# Reshaping an antibody against an HPt domain-containing protein

The surface this antibody Fv covers on its target, an HPt domain-containing protein from Bacillota, is a patch of helices and loops. Methionines and other hydrophobic side chains lie there among lysines, an arginine and a few other polar residues.

Target sequence: MGNFKSVFEAYGGDYDVTMSRFMGKETLYMKILGMMFQDENLKKLGTAIEENDLDAAFEAAHTLKGVAGNLGLTPFYDSVCRIVEPIRNREEREDYTQMYQEIQDEFSRVDELWKELSALGN

Starting antibody: VH: QVQLVQSGAEVKKPGASVKVSCKASGYTFTEYDINWVRQATGQGLEWMGWINIESGKTGYAQKFQGRVTMTRNTSISTAYMELSSLRSEDTAVYYCARLWDWLDIYSGGYWGQGTTVTVSS VL: QSVLTQPPSVSAAPGQKVTISCSGSSSILVLLLISWYQQLPGTAPKLLIYDGNNRPSGIPDRFSGSKSGTSATLGITGLQTGDEADYYCGTLDVGEPVSMVFGGGTKLTVL

Co-folded model of the target and the binder:
């Protein structure tokens, strides 16, 4: 468990596929992953769901899906995908808050991944 | 003190190839990627691709995929960009640059002086 | 893929302040990683601002970067005739593969 690849794959990501996008530059990957925690789209999604603004919700969720996919964050990506399709269709649903909670739970696991990967560079 | 010095101007006919060199000095060449950016007269900057100097891996903009090859020779600290099947719209100044310098908290964005490539019949 | 939109031109008198906007089409990471470049006539671009609001060593503090949830802005105060140049924003696009995207450029005229 002492290297980047093993930690990333224990989380559920595909290291080789993901790092090929970043030219094998783990430090570039870490910079972009760290900025994800300053990203407003998770908050925007939550706010949009609370306000029943499905146009704003779709824009935020679709953006999160793209970012999560490109960073190879497969468990988080999958949780975002589950909300994207009903929002794309502008379905009126009672369970959007529950789906958002699941996304937040998966994002906390991304936070754990970030901390573990960061500790390797210390 | 960081310098990127490029090869001189080129005049080419349509269908030919051009290879531009970029010699780096003032830093450890293998620690930073090299990007290639071009600019036609009176136009904006157009990113062409990058090369990881340590590994030799490349990533190209889709527009240039199949026509561009980026290489390096680490023993002489030199990067190369070769563009084939030249057309008149490839007439531009070609720059090499260190663009994502996220390890350098005090500076970044080092550019070569540019190489003018003119494609005319 | 991300598109960065800039006004084609701006102008102001010496001593005045000017701002140049740069807006992306979708990605929040675009705004966090914005860099700004100055290109004086006949020269290579020069980095002014990186990561949205940081100045490299040697760039005077009258050049500043800022961002909102919808755009990034380059601010120039105390305009000088030597500031007349083209200004570009650029960012990393986290698509496939990671790539660099530039705005179309803004011509600053100092009148």
């Amino acid at each position: 468990m002492g290297n980047f690849k093993s930690v990333f794959e224990a989380y559920g990501g595909d290291y080789d596929v993901t790092m090929s996008r970043f030219m094998g530059k783990e430090t570039l990957y870490m910079k972009i992953l760290g900025m994800m925690f300053q990203d407003e789209n998770l908050k925007k999604l939550g706010t949009a769901i609370e306000e029943n603004d499905l146009d704003a919700a779709f824009e935020a969720a679709h953006t999160l899906k793209g970012v999560a996919g490109n960073l190879g964050l497969t468990p988080f990506y999958d949780s975002v995908c589950r909300i994207v399709e009903p929002i794309r269709n502008r379905e009126e649903r009672e369970d959007y808050t529950q789906m958002y909670q699941e996304i937040q739970d998966e994002f906390s696991r991304v936070d754990e991944l970030w901390k573990e990967l960061s500790a390797l560079g210390n | 003190q960081v310098q990127l010095v490029q090869s001189g101007a080129e005049v080419k006919k349509p269908g030919a190839s051009v290879k531009v060199s970029c010699k780096a000095s003032g830093y450890t060449f293998t620690e930073y990627d090299i990007n290639w950016v071009r600019q036609a007269t009176g136009q904006g900057l157009e990113w062409m691709g990058w090369i990881n100097i340590e590994s030799g891996k490349t990533g190209y903009a889709q527009k240039f995929q199949g026509r561009v090859t980026m290489t390096r020779n680490t023993s002489i600290s030199t990067a190369y960009m070769e563009l084939s099947s030249l057309r008149s719209e490839d007439t531009a100044v070609y720059y090499c640059a260190r663009l994502w310098d996220w390890l350098d908290i005090y500076s970044g964005g080092y550019w070569g002086q540019g190489t003018t490539v003119t494609v005319s019949s | 893929q991300s598109v960065l939109t800039q006004p084609p031109s701006v102008s102001a008198a010496p001593g005045q302040k000017v701002t140049i906007s740069c807006s992306g089409s979708s990605s929040i990471l675009v705004l966090l990683l914005i860099s700004w470049y100055q290109q004086l006539p006949g020269t290579a671009p020069k980095l002014l601002i990186y990561d949205g609001n940081n100045r490299p060593s040697g760039i005077p503090d009258r050049f500043s970067g800022s961002k909102s949830g919808t755009s990034a802005t380059l601010g120039i105060t105390g305009l000088q005739t030597g500031d007349e140049a083209d200004y570009y924003c650029g960012t990393l696009d986290v698509g496939e593969p990671v790539s660099m995207v530039f705005g179309g450029g803004t011509k600053l005229t100092v009148l």

All structures and outcomes here are computed, not measured, and real binding may differ. Antibody residues carry H: (heavy) or L: (light), target residues have no prefix, and numbering runs sequentially along each chain. Each round mutates the parent sequence, the best design so far.

## Round 1: L:Leu32 to Asp, L:Val94 to Leu

Q: L:Leu32 in CDR-L1 touches Met35 and Gln38. L:Val94 in CDR-L3 touches Ile32, and its backbone hydrogen-bonds to Asn70. Do these mutations help or hurt?

A: They help, by prediction, and both enter the parent sequence. L:Asp32 keeps only Met35, while L:Leu94 loses the hydrogen bond but rests against Ile32 and Asn70. Leucine may fill that space better, though either mutation could be responsible.

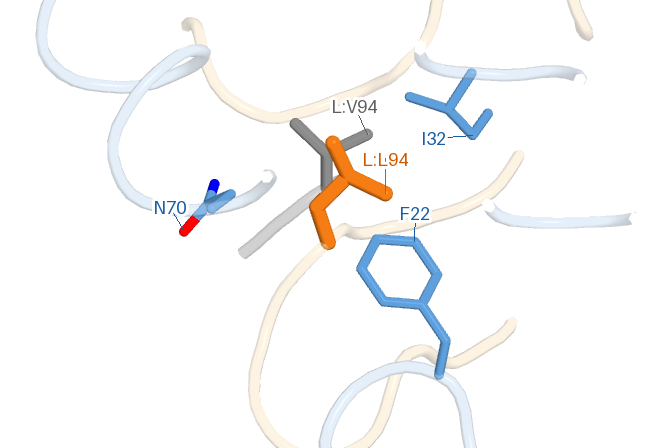
L:Val94 to Leu beside Phe22, Ile32 and Asn70, with the old side chain gray, the new one orange and target residues blue. Only one of the repeated predictions is pictured each time, with dashes for its possible hydrogen bonds; the discussion ignores those that don't recur across predictions.

## Round 2: L:Asp51 to Trp, L:Leu94 to Tyr

Q: L:Asp51 in CDR-L2 forms a salt bridge with Lys31, and L:Leu94 meets Ile32 and Asn70. How would two aromatics change the interaction?

A: They would weaken predicted binding greatly, and are dropped. The antibody cannot be placed reliably, so lost charge pairing and crowding are only guesses.

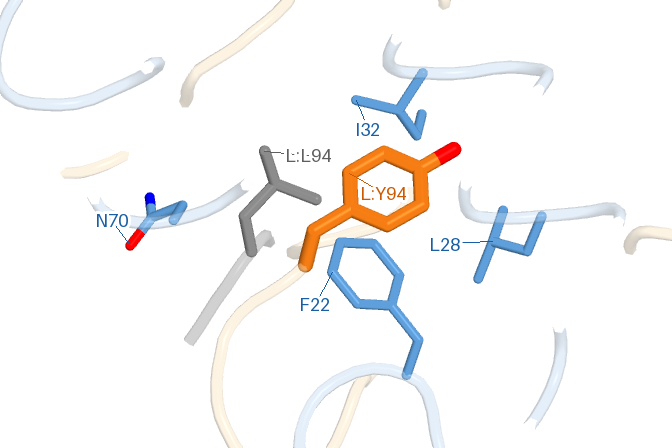
L:Leu94 to Tyr, laid onto the earlier pose, near Phe22, Leu28, Ile32 and Asn70.

## Round 3: L:Leu33 to Phe, L:Pro97 to Gln

Q: L:Leu33 in CDR-L1 lies against Lys31, Ile32 and Met35, while L:Pro97 in CDR-L3 grazes Arg21 and Met23. The variant and the parent sequence bind about equally: true or false?

A: True, as modelled, so neither mutation stays. Phenylalanine touches the same three residues. Glutamine hydrogen-bonds to the backbone of Ser20 and Arg21, but L:Glu96 loses its salt bridge to Arg21.

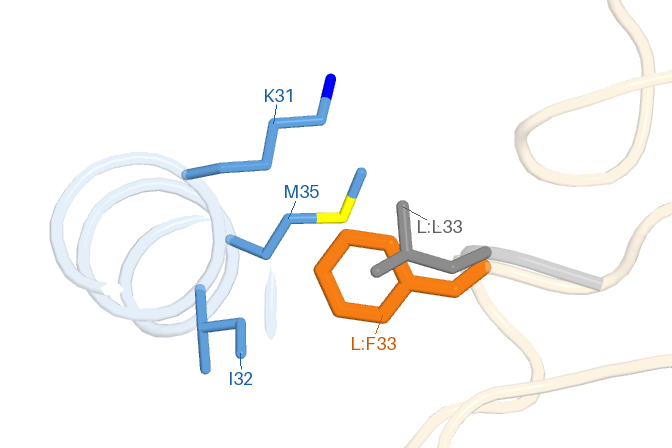
L:Leu33 to Phe beside Lys31, Ile32 and Met35.

## Round 4: H:Trp102 to Asp, L:Ile28 to Lys

Q: H:Trp102 in CDR-H3 leans on Leu28, and L:Ile28 in CDR-L1 just reaches Asn70. Do charges here help or hurt?

A: Neither, in the prediction, and the parent sequence stands. H:Asp102 hydrogen-bonds to Thr27, while L:Lys28 sits near the similarly charged Arg21. The effects may cancel.

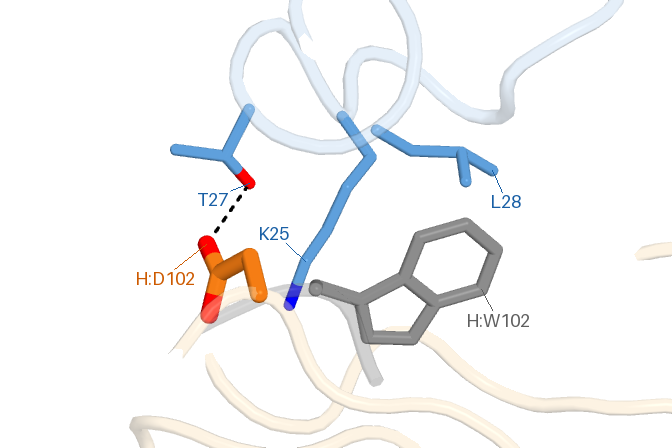
H:Trp102 to Asp near Lys25, Thr27 and Leu28.

## Round 5: L:Val98 to Leu

Q: L:Val98 in CDR-L3 nestles against Arg21 and Phe22, sharing a backbone-to-backbone hydrogen bond with Arg21. How would leucine change the interaction?

A: It is expected to weaken it, and is discarded. Only the Phe22 contact survives. The longer side chain may push the backbones apart.

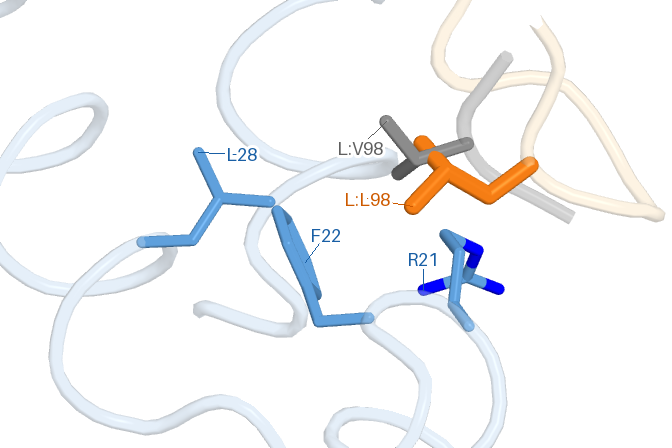
L:Val98 to Leu beside Arg21, Phe22 and Leu28.

## Round 6: H:Leu103 to Tyr, L:Val30 to Thr

Q: H:Leu103 in CDR-H3 contacts Thr27, and L:Val30 in CDR-L1 contacts Ile32. Mutating both leaves binding about equal: true or false?

A: True, by prediction, and neither is kept. Tyrosine still meets Thr27. Threonine has no stable partner, but L:Leu29 now reaches Met35 and Val67, perhaps compensating.

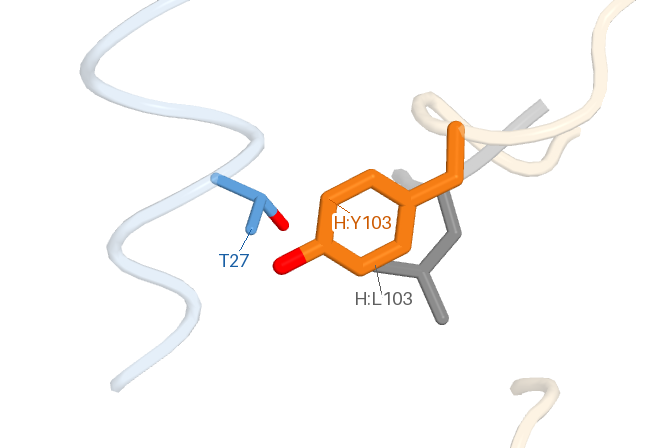
H:Leu103 to Tyr next to Thr27.

## Round 7: L:Pro97 to Gln

Q: L:Pro97 only brushes Arg21 and Met23. Does glutamine on its own help or hurt?

A: Neither, as computed, so proline stays. Glutamine touches Met23 and hydrogen-bonds to the Ser20 backbone, while L:Glu96 again lets go of Arg21. This looks like an even exchange.

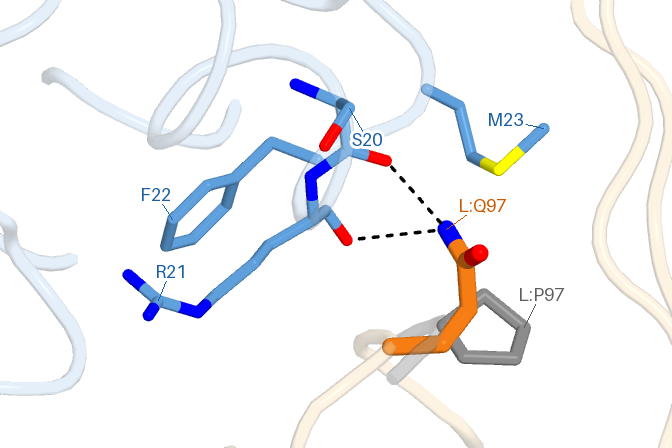
L:Pro97 to Gln alongside Ser20, Arg21, Phe22 and Met23.

## Round 8: L:Ser27 to Gly, L:Leu94 to Asn

Q: L:Ser27 in CDR-L1 skims Thr63, and L:Leu94 sits against Ile32 and Asn70. How would these mutations change the interaction?

A: They would weaken it in the model, and are set aside. L:Asn94 hydrogen-bonds to Asn70 but leaves Ile32, and glycine makes no lasting contact. Lost hydrophobic packing is a plausible cause, though glycine could also loosen its loop.

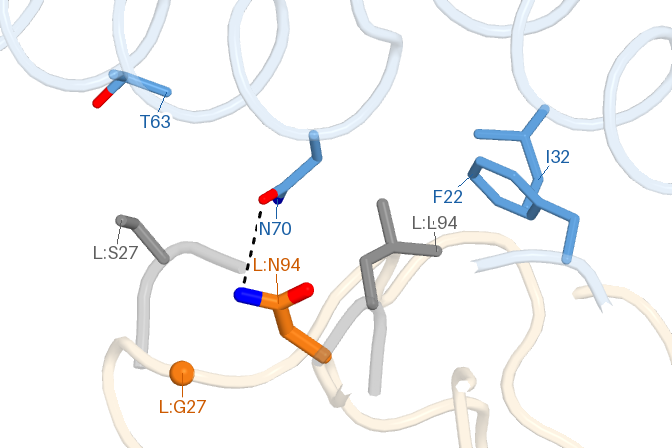
L:Leu94 to Asn and L:Ser27 to Gly, with Phe22, Ile32, Thr63 and Asn70.

## Round 9: H:Tyr32 to His, H:Asn52 to Asp

Q: H:Tyr32 in CDR-H1 has no consistent contact, while H:Asn52 in CDR-H2 hydrogen-bonds to the Met23 backbone. The variant binds about as well as the parent sequence: true or false?

A: True, as predicted, so nothing carries forward. Histidine finds no partner either, and aspartate trades the hydrogen bond for a salt bridge with Lys25, possibly of similar worth.

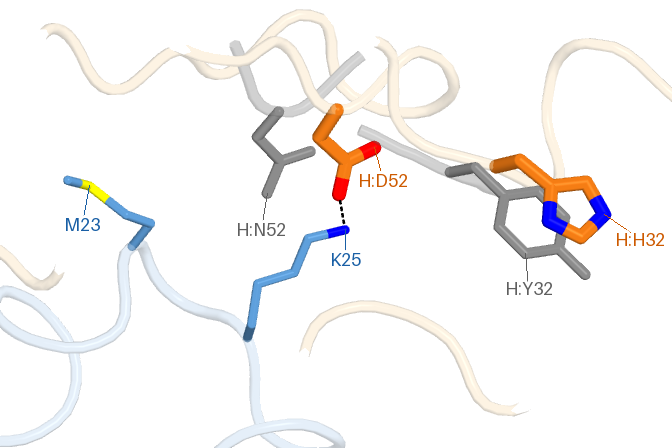
H:Asn52 to Asp and H:Tyr32 to His, with Met23 and Lys25.

## Round 10: H:Asn52 to Val, H:Trp102 to Gln

Q: H:Asn52 bonds to the Met23 backbone, and H:Trp102 covers Leu28. Does replacing them help or hurt?

A: It helps predicted binding, and both mutations join the parent sequence. Valine packs against Met23 and Lys25, while glutamine hardly reaches Lys25 and Lys31. H:Trp100 takes over Leu28 and H:Lys57 meets Met23. This repacking may explain the gain, which neither mutation can claim alone.

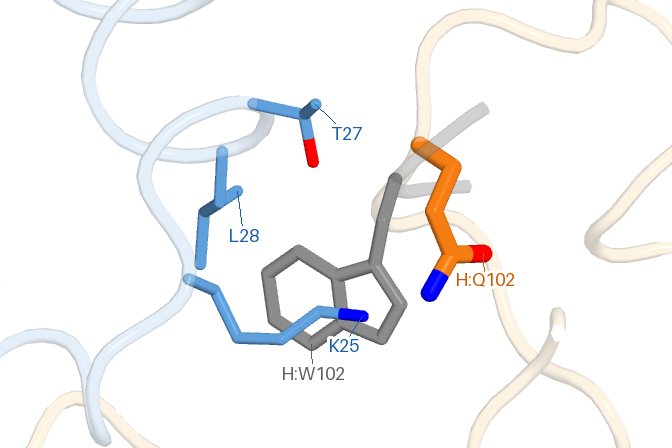
H:Trp102 to Gln near Lys25, Thr27 and Leu28.

## Round 11: L:Val98 to Leu

Q: L:Val98 still touches Phe22 and bonds to the Arg21 backbone. How would leucine change the interaction in this new parent sequence?

A: It is again predicted to weaken it, so valine stays. Leucine touches both residues, but the hydrogen bond disappears and the antibody shifts, costing H:Trp100 and H:Lys57 contacts. The site seems too tight for leucine.

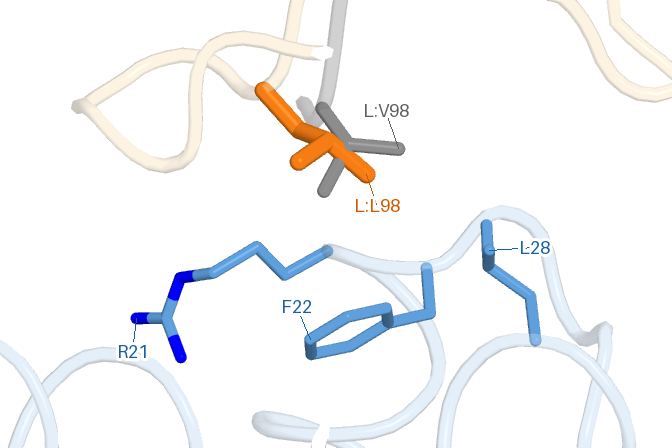
L:Val98 to Leu with Arg21, Phe22 and Leu28.

## Round 12: H:Gln102 to Trp, L:Glu96 to Gly

Q: H:Gln102 lightly touches Lys25 and Lys31, and L:Glu96 in CDR-L3 forms a salt bridge with Arg21. Binding stays about equal: true or false?

A: True, in the model, and the parent sequence is unchanged. Tryptophan reclaims Leu28, H:Trp100 loses Leu28 and Lys31, and glycine scarcely meets Arg21. The mutations may each be neutral or may offset one another.

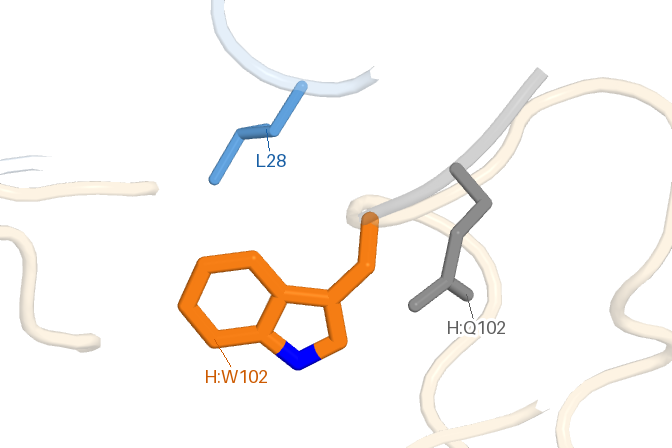
H:Gln102 to Trp beside Leu28, with the old antibody laid onto the new pose.

## Round 13: H:Gly59 to Asp

Q: H:Gly59 in CDR-H2 makes only glancing contact with Met23. Does aspartate help or hurt?

A: Neither, by prediction, and glycine remains. Aspartate rests on Met23, but a charged group probably gains little from a hydrophobic neighbor.

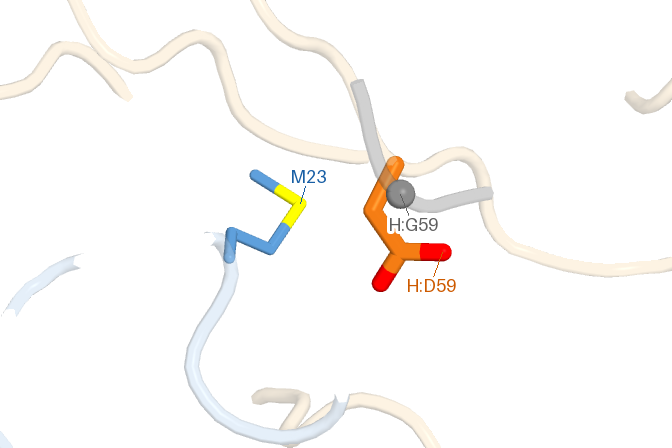
H:Gly59 to Asp next to Met23.

## Round 14: H:Trp50 to Tyr

Q: H:Trp50 in CDR-H2 spans Met23 and Leu28. How would tyrosine change the interaction?

A: It would sharply weaken modelled binding, so tryptophan stays. Tyrosine reaches only Met23, the antibody shifts, and H:Val52 and H:Lys57 lose contacts. The larger ring probably seats the heavy chain by bridging both hydrophobic residues.

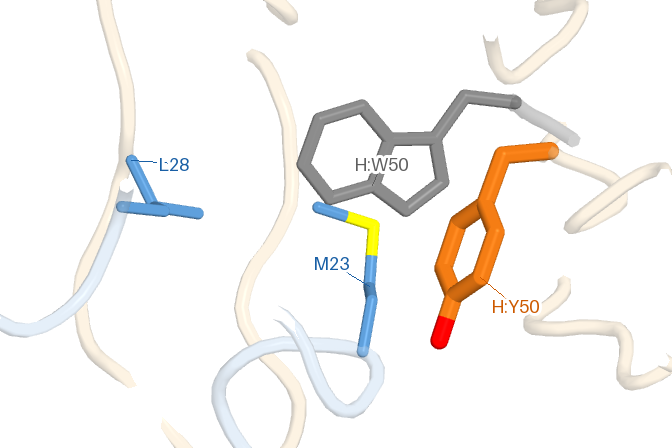
H:Trp50 to Tyr beside Met23 and Leu28.

## Round 15: L:Glu96 to Gly

Q: L:Glu96 lies against Arg21 and pairs with its charge. With glycine as the only mutation, binding is about equal: true or false?

A: False; the variant is predicted to bind better, and is kept. Glycine only grazes Arg21, while L:Val30 gains Val67 and L:Leu31 gains Asp39. Similar gains bring no benefit in round 13, so contacts alone don't explain this; added loop flexibility might. Round 12 differs only by having H:Trp102, which suggests glutamine is preferable there.

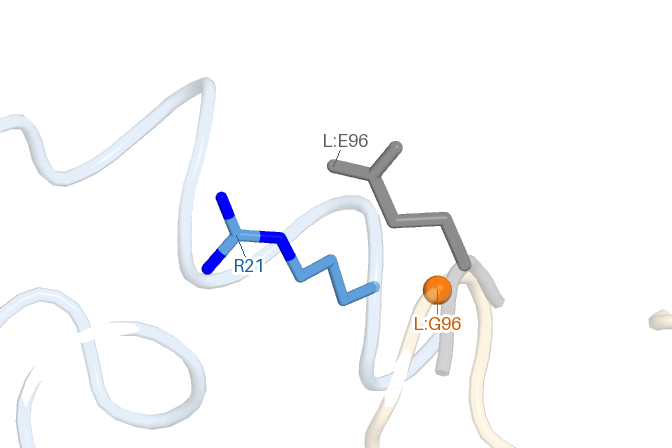
L:Glu96 to Gly next to Arg21.

## The resulting design

The best design comes from round 15 and combines L:Leu32 to Asp, L:Val94 to Leu, L:Glu96 to Gly, H:Asn52 to Val and H:Trp102 to Gln. It is predicted to bind far better than the start, with moderate confidence in the modelled interface.

Final antibody: VH: QVQLVQSGAEVKKPGASVKVSCKASGYTFTEYDINWVRQATGQGLEWMGWIVIESGKTGYAQKFQGRVTMTRNTSISTAYMELSSLRSEDTAVYYCARLWDQLDIYSGGYWGQGTTVTVSS VL: QSVLTQPPSVSAAPGQKVTISCSGSSSILVLDLISWYQQLPGTAPKLLIYDGNNRPSGIPDRFSGSKSGTSATLGITGLQTGDEADYYCGTLDLGGPVSMVFGGGTKLTVL

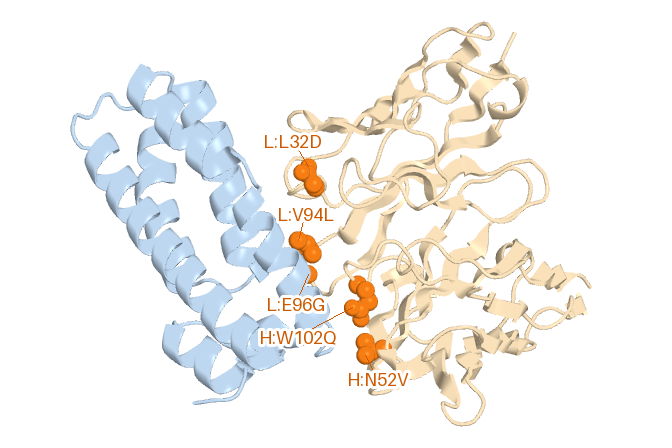
The final complex, with the target pale blue, the antibody pale orange and mutated side chains as orange spheres.

## What this target wants

The predictions favor hydrophobic cover: H:Trp50 across Met23 and Leu28, H:Trp100 on Leu28, L:Leu31 and L:Leu33 on Met35, and L:Leu94 against Ile32. A compact L:Val98 preserves the backbone bond to Arg21. Acidic H:Asp33 and L:Asp51 pair with Lys25 and Lys31, though neither is tested alone.

They also favor glycine at L:96, even at the cost of a salt bridge, and valine at H:52 together with glutamine at H:102. They argue against tyrosine at H:50 and leucine at L:98 and, less certainly because the mutations come in pairs, against asparagine or tyrosine at L:94 and tryptophan at L:51. On this surface, a close fit appears to matter more than extra polar contacts.